# Designing a minibinder for anthranilate/para-aminobenzoate synthase component II

The target was anthranilate/para-aminobenzoate synthase component II from Actinomycetes.

Target sequence: MVAGPGPGDPNDASDAKMATMRRVIADRLAARRPLLGVCLGHQLLAGLLGLRLHRRDAPYQGLARTIDLFGRPRRVGFYSTFTAIAGTGELATAHGPVRLALDRADGSVHALRGAAFAGVQFHPESVLSEDGLTVLRELLTELLPSTDAPAARAAAPSPLRAGPGIAGG

Starting binder: RDIFYEIKALYPKSEEIEKGFEIIEELREEGFSDDVVDIVLIFFASIADFYENQGSSKSAKRLIEQLEEVVEILRARQ

A model of the two together, with the target as the first chain:
Amino acid sequence: MVAGPGPGDPNDASDAKMATMRRVIADRLAARRPLLGVCLGHQLLAGLLGLRLHRRDAPYQGLARTIDLFGRPRRVGFYSTFTAIAGTGELATAHGPVRLALDRADGSVHALRGAAFAGVQFHPESVLSEDGLTVLRELLTELLPSTDAPAARAAAPSPLRAGPGIAGG
Amino acid sequence: RDIFYEIKALYPKSEEIEKGFEIIEELREEGFSDDVVDIVLIFFASIADFYENQGSSKSAKRLIEQLEEVVEILRARQ
Repeated sequence: MVAGPGPGDPNDASDAKMATMRRVIADRLAARRPLLGVCLGHQLLAGLLGLRLHRRDAPYQGLARTIDLFGRPRRVGFYSTFTAIAGTGELATAHGPVRLALDRADGSVHALRGAAFAGVQFHPESVLSEDGLTVLRELLTELLPSTDAPAARAAAPSPLRAGPGIAGG
Repeated sequence: RDIFYEIKALYPKSEEIEKGFEIIEELREEGFSDDVVDIVLIFFASIADFYENQGSSKSAKRLIEQLEEVVEILRARQ
């Protein structure tokens, strides 16, 4: 087992970086402000939403997979020791309903999506994530206020560029 | 609350990490909202520790390239 430095243990309450990041994410979540958690940030967000984090028996150390990301196949790379596990694709939380993208084999939560927040366990920035920038573009488009929100639900061929018409501003 | 400096203080002063925070600070100077700046900040911080601990200069450079592409997506929306 390798015990070198790497992403912190999301369950370690004594880690100052972890504690700070958890607090920042918790504050954003409570304020209903846009939030995207990636890898460690996803794990902290998942824990705050009530999901349990499990240490993998065999950590992912550069594993590329094609996953079902809310109906879209995406090729993404994982480098993770911890994962959230769930049995269903939906979760009721104190912060509203959350959709979960689950691994079909073991219930690992590869991604989560709430009203103003999202999380992904994979590393969209990795060379192993062939669809990484596509995923980031989609999530940023959906999470950030634009000229199409909420009109994006009504008439959005391009959901975030223009908002409801030209712009809200 | 100014989470930018609070988060930045948690990371070592490597060339790539400093560059990443500089790029994020530039977003604020360009007039992007705190929502935009903070989502990018949390994104960058979430993965920066991983790249620093792995010690690969290629991985750190890729981190910055990805951040720049994210920023360009955001600039194109303006």

All structures and binding changes described here were computed, not observed in experiments.

## The central helix and its flanks

The first variant combined S46A, F50Y and R77N, and was predicted to bind about as strongly as the starting design, which remained the template for further substitutions. In helix 3, S46 had rested against target V38, whereas alanine only grazed that region; Y50 kept the phenylalanine's contacts with target Y79 and H123. In helix 4, N77 traded hydrogen bonds to the backbone of target L144 and P145 for one with T147. Binder E52 also gained a salt bridge to target K17, so gains may have offset losses.

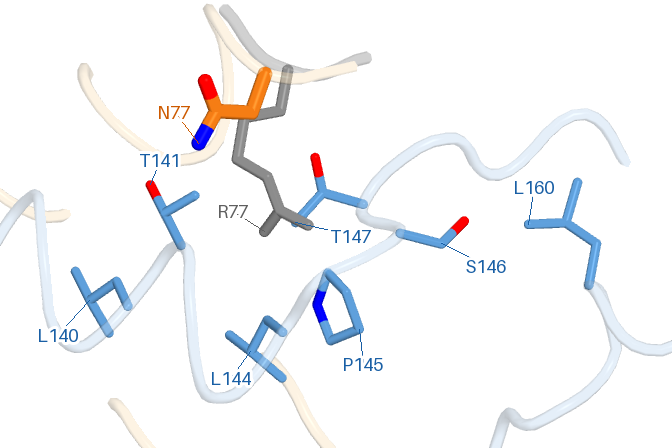
R77N near target L144, P145 and T147, with the old side chain gray, the new one orange and target residues blue. Here and below, any dashes link polar atoms that lie close in one sampled model; the text goes by what most predictions agree on, which may be fewer bonds.

F50Y, I73E and A76Q left predicted affinity lower. Y50 again kept its contacts, and position 76 made no lasting contact with either side chain. E73 stayed against target R137 and added a salt bridge, so the contacts alone did not explain the decline. Possibly this site suited a nonpolar residue better.

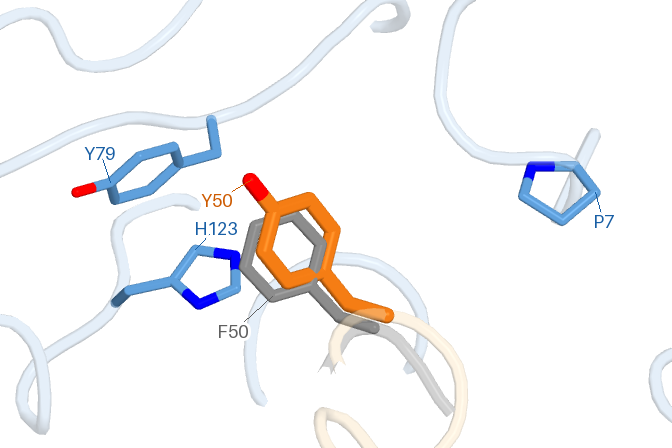
F50Y beside target P7, Y79 and H123.

Modelled binding deteriorated sharply after I39R, F43K and I47V, and the binder could not be placed reliably. All three lay on helix 3: I39 had nestled among target P34, L35, L36, L140, L143 and L144, F43 against V38 and L136, and I47 against V38 and E125. Burying two positive charges among largely hydrophobic partners was the likely cost.

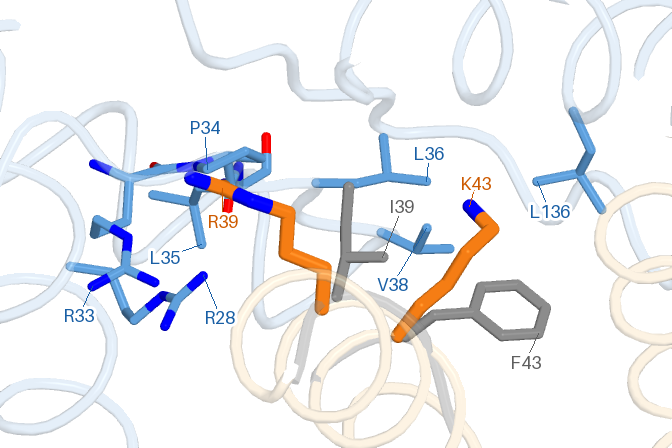
I39R and F43K overlaid on the earlier design's pose, near target P34, L35, L36, V38 and L136.

The predicted effect of E6N, F43A and A76Y was to weaken binding greatly, again without a dependable pose. Asparagine could not reproduce the salt bridge from E6, in helix 1, to target R23, and alanine was too small to replace the F43 ring against target V38 and L136. Either loss could have contributed; A76 had no steady contact to lose.

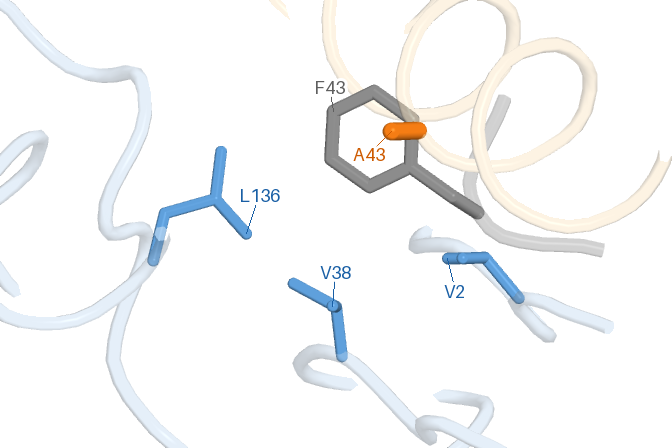
F43A near target V2, V38 and L136.

## Helix 1, helix 4 and the target backbone

In simulations of the complex, the L10V, E52Y and A76E variant was predicted to bind more favorably than the template. V10, in helix 1, retained leucine's contacts with target K17 and T20 and added A16. Position 52 stayed out of steady contact, while E76 formed a new salt bridge with target R137. Binder I73 additionally met target L133 and L140, although a few contacts elsewhere lapsed. Pairing with the arginine while keeping I73 nonpolar plausibly helped, but no substitution was tested alone. This variant became the template.

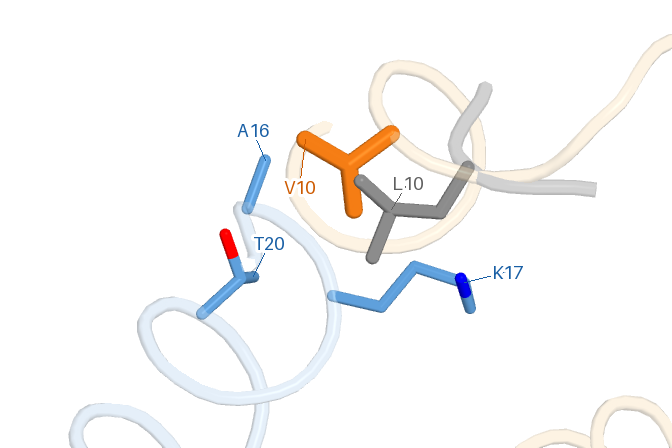
L10V beside target A16, K17 and T20.

S46Q, R62H and L74V rendered the binder more potent in the predictions. S46 had by now only brushed the target, whereas the longer glutamine lay against target G37 and V38 and hydrogen-bonded to the backbone of L36 and V38. An amide suits exposed backbone because it can both donate and accept hydrogen bonds, making this the most apparent explanation, though an unproven one. In helix 4, H62 preserved arginine's hydrogen bond to the target E125 backbone, and position 74 remained marginal. All three substitutions joined the template.

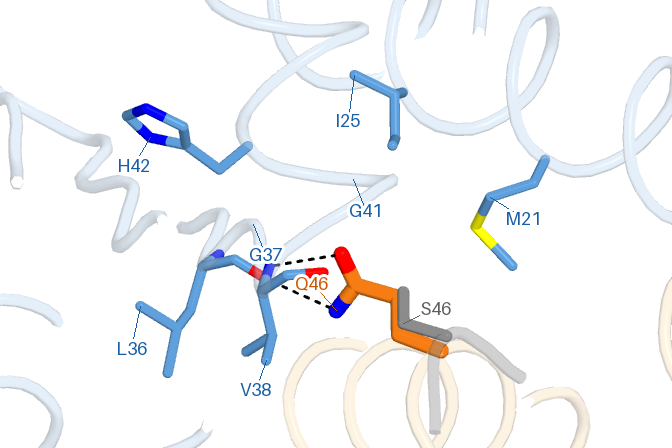
S46Q beside target L36, G37 and V38.

## Polar edges and aromatic contacts

The D34L, I47T and N53A variant seemed, by prediction, to bind less strongly than the template. On helix 3, L34 gained only a glancing contact with target R33, and A53 lost asparagine's faint contact with P7. T47 still lay against target E125, as isoleucine had. These small differences offered no clear explanation.

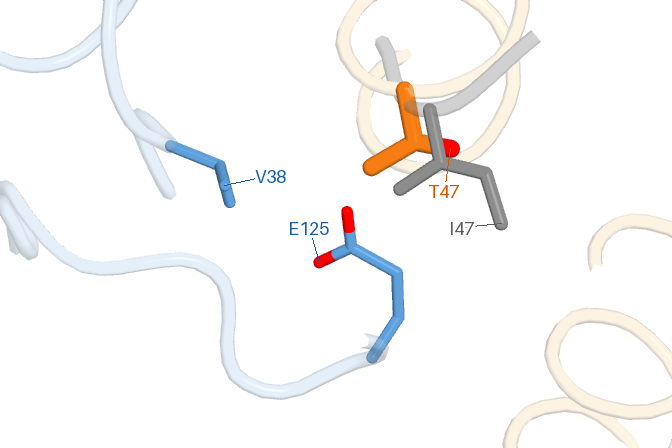
I47T near target V38 and E125.

R1H, A45R and Q66R left computed affinity much lower. H1 removed an N-terminal positive charge from beside target R23, but R45 placed another near target K17, where alanine had merely skimmed M21. R66 scarcely reached target E125, against which glutamine had rested. The binder shifted, and its E6 lost the salt bridge to target R23. Bulk and repulsion at position 45 may have displaced it.

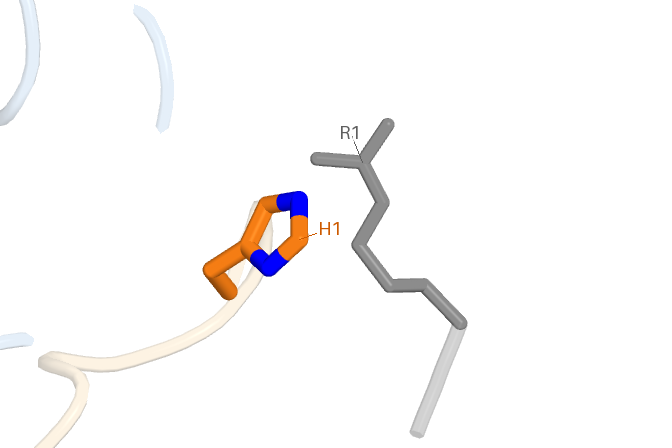
R1H with the old binder overlaid on the new pose and no target residue near enough to be drawn.

Predicted binding deteriorated after F50R, Y51W and I73L. R50 hydrogen-bonded to target H123 and formed a salt bridge with E125, but gave up the ring's contact with Y79. W51, lacking tyrosine's hydroxyl, lost both the hydrogen bond and the packing with target E125. L73 kept isoleucine's partners and added target L133, so the two aromatic positions on helix 3 were the likelier source of the decline.

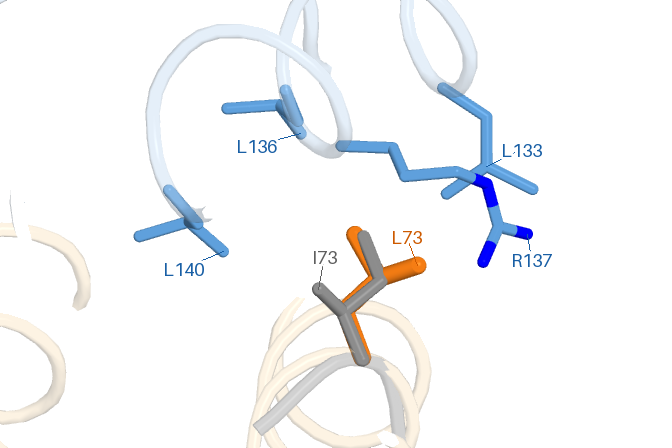
I73L among target L133, L136, R137 and L140.

## The hydrophobic face of helix 3

I42Q, F50L and N53D weakened modelled binding severely, leaving no trustworthy placement. I42 had lain against target V24, R28 and L35, a mostly nonpolar setting for an amide. Leucine removed the ring that had met target Y79 and H123, and aspartate added a charge near target P7. Their separate effects could not be resolved.

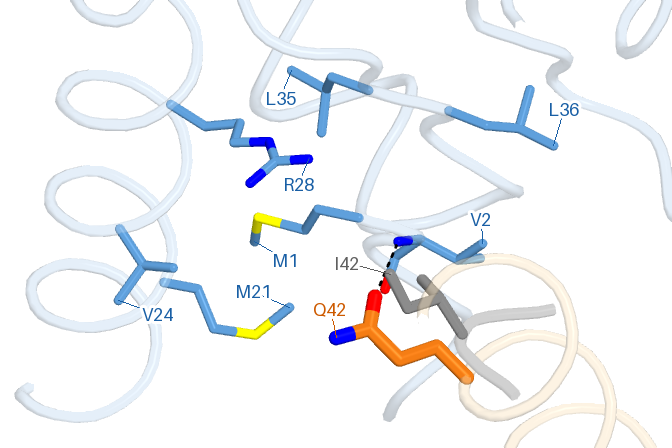
I42Q near target V24, R28 and L35.

In simulations, the V36I, F43P and E69M variant was predicted to bind far less favorably than the template. I36 and M69 kept their predecessors' contacts with target L144 and L133, respectively. P43 met target L36 instead of V38 and L136, and binder Q46 lost its hydrogen bond to the target L36 backbone. Proline lacks both the ring's reach and the backbone NH that a helix needs, so it probably disturbed packing and helix geometry together.

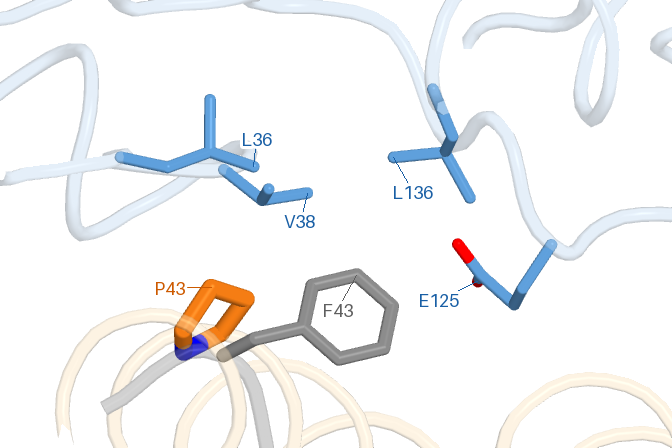
F43P near target L36, V38 and L136.

## Charges around the interface

R1D, D2H and D38E rendered the binder neither more nor less potent in the model. D1 relieved the like-charge approach to target R23 without forming a steady contact, and position 2 remained unengaged. On helix 3, E38 kept aspartate's salt bridge with target R28 and added one with R33, but no longer packed against R28. Either acid appeared acceptable there, and the template was retained.

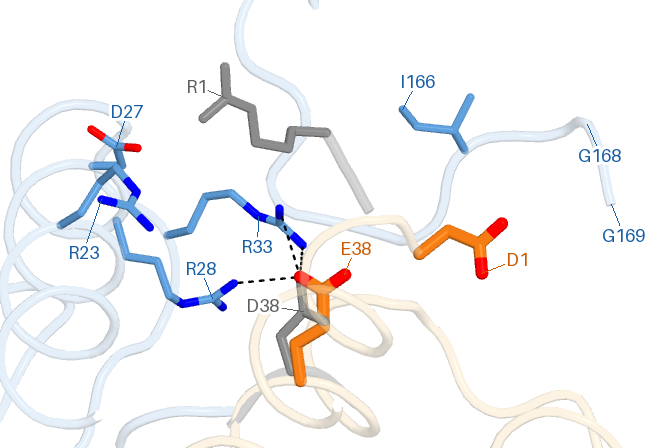
D38E and R1D near target R23, R28 and R33.

The Q46E, I47E and R77K variant was predicted to bind less strongly than the template. E46 kept the hydrogen bond to the target V38 backbone but lost that to L36, consistent with a carboxylate's inability to donate. E47 gained a hydrogen bond to target H123 but brought its negative charge close to E125. K77 lost arginine's hydrogen bonds to the backbone of target L144 and P145. Each substitution thus carried a plausible cost.

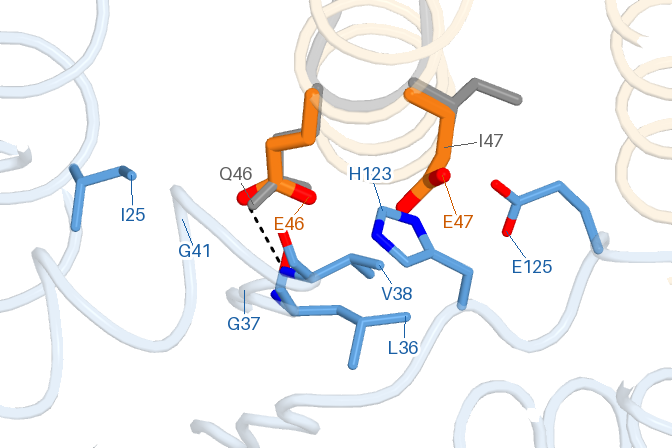
Q46E and I47E near target L36, V38, H123 and E125.

E6R, I39K and Q54F left expected affinity far lower, with no reliable pose. R6 reversed the charge that had paired with target R23, and Q54 had made no steady contact. K39, like arginine earlier, put a charge at the position enclosed by target leucines, again suggesting a need for a nonpolar side chain.

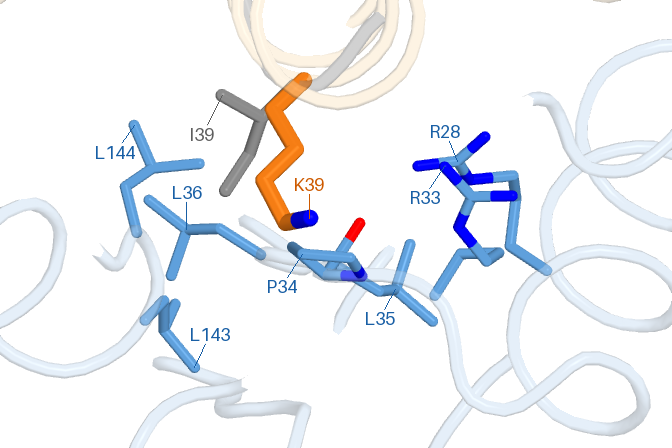
I39K overlaid on the earlier design's pose, near target P34, L35, L36, L143 and L144.

Computed binding deteriorated greatly after E6R, I47Y and V74T. R6 found a salt bridge with target D27 but now faced the like charge of R23. Y47 added a hydrogen bond to target E125 and contact with V38, yet binder F50 lost target Y79 and binder H62 lost its bond to the E125 backbone. T74, like valine, only brushed target L144. Charge reversal and crowding by the larger ring were both possible causes.

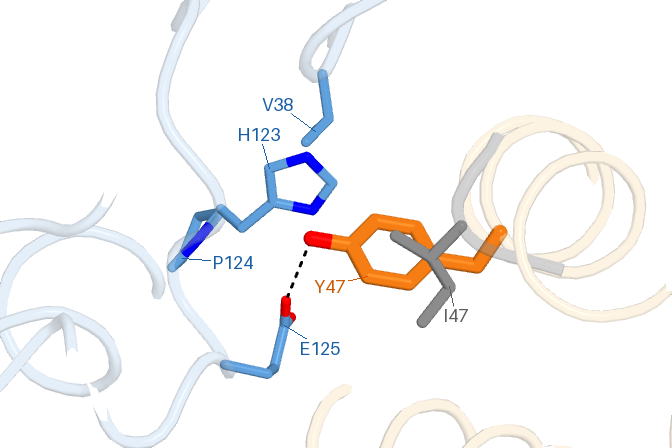
I47Y near target V38, H123 and E125.

## What the target favors

The best design carried L10V, S46Q, E52Y, R62H, L74V and A76E. It had a confidently modelled interface and was predicted to bind better than the starting design.

Final binder: RDIFYEIKAVYPKSEEIEKGFEIIEELREEGFSDDVVDIVLIFFAQIADFYYNQGSSKSAKHLIEQLEEVVEIVRERQ

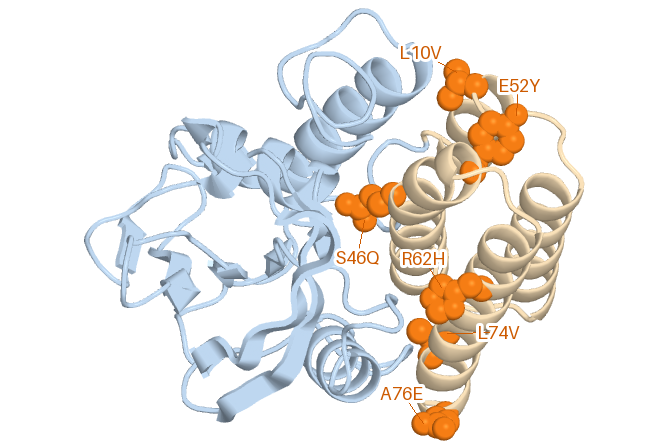
The final complex, with the target pale blue, the binder pale orange and side chains that differ from the start shown as orange spheres.

Although substitutions were always assessed in groups, the predictions favored a hydrophobic face on binder helix 3: I39 among the target's leucines, I42 against target V24 and L35, and F43 against target V38 and L136. Further along, they favored glutamine at 46 for bonding to the target backbone, isoleucine at 47, an aromatic ring at 50 against target Y79 and H123, and tyrosine at 51 for target E125.

Around this core, the predictions favored acids at binder positions 6, 38 and 76, facing target R23, R28 and R137. The best design also retained salt bridges from binder D35 to target R28 and R33 and from D49 to target K17, a nonpolar residue at 73, and R77 bonded to the target backbone.

The predictions disfavored variants with charged or polar residues at 39, 42 or 43, alanine or proline at 43, arginine at 6 or 45, or glutamate at 46 and 47. A new salt bridge or hydrogen bond did not ensure better predicted binding, particularly when existing contacts were lost alongside it.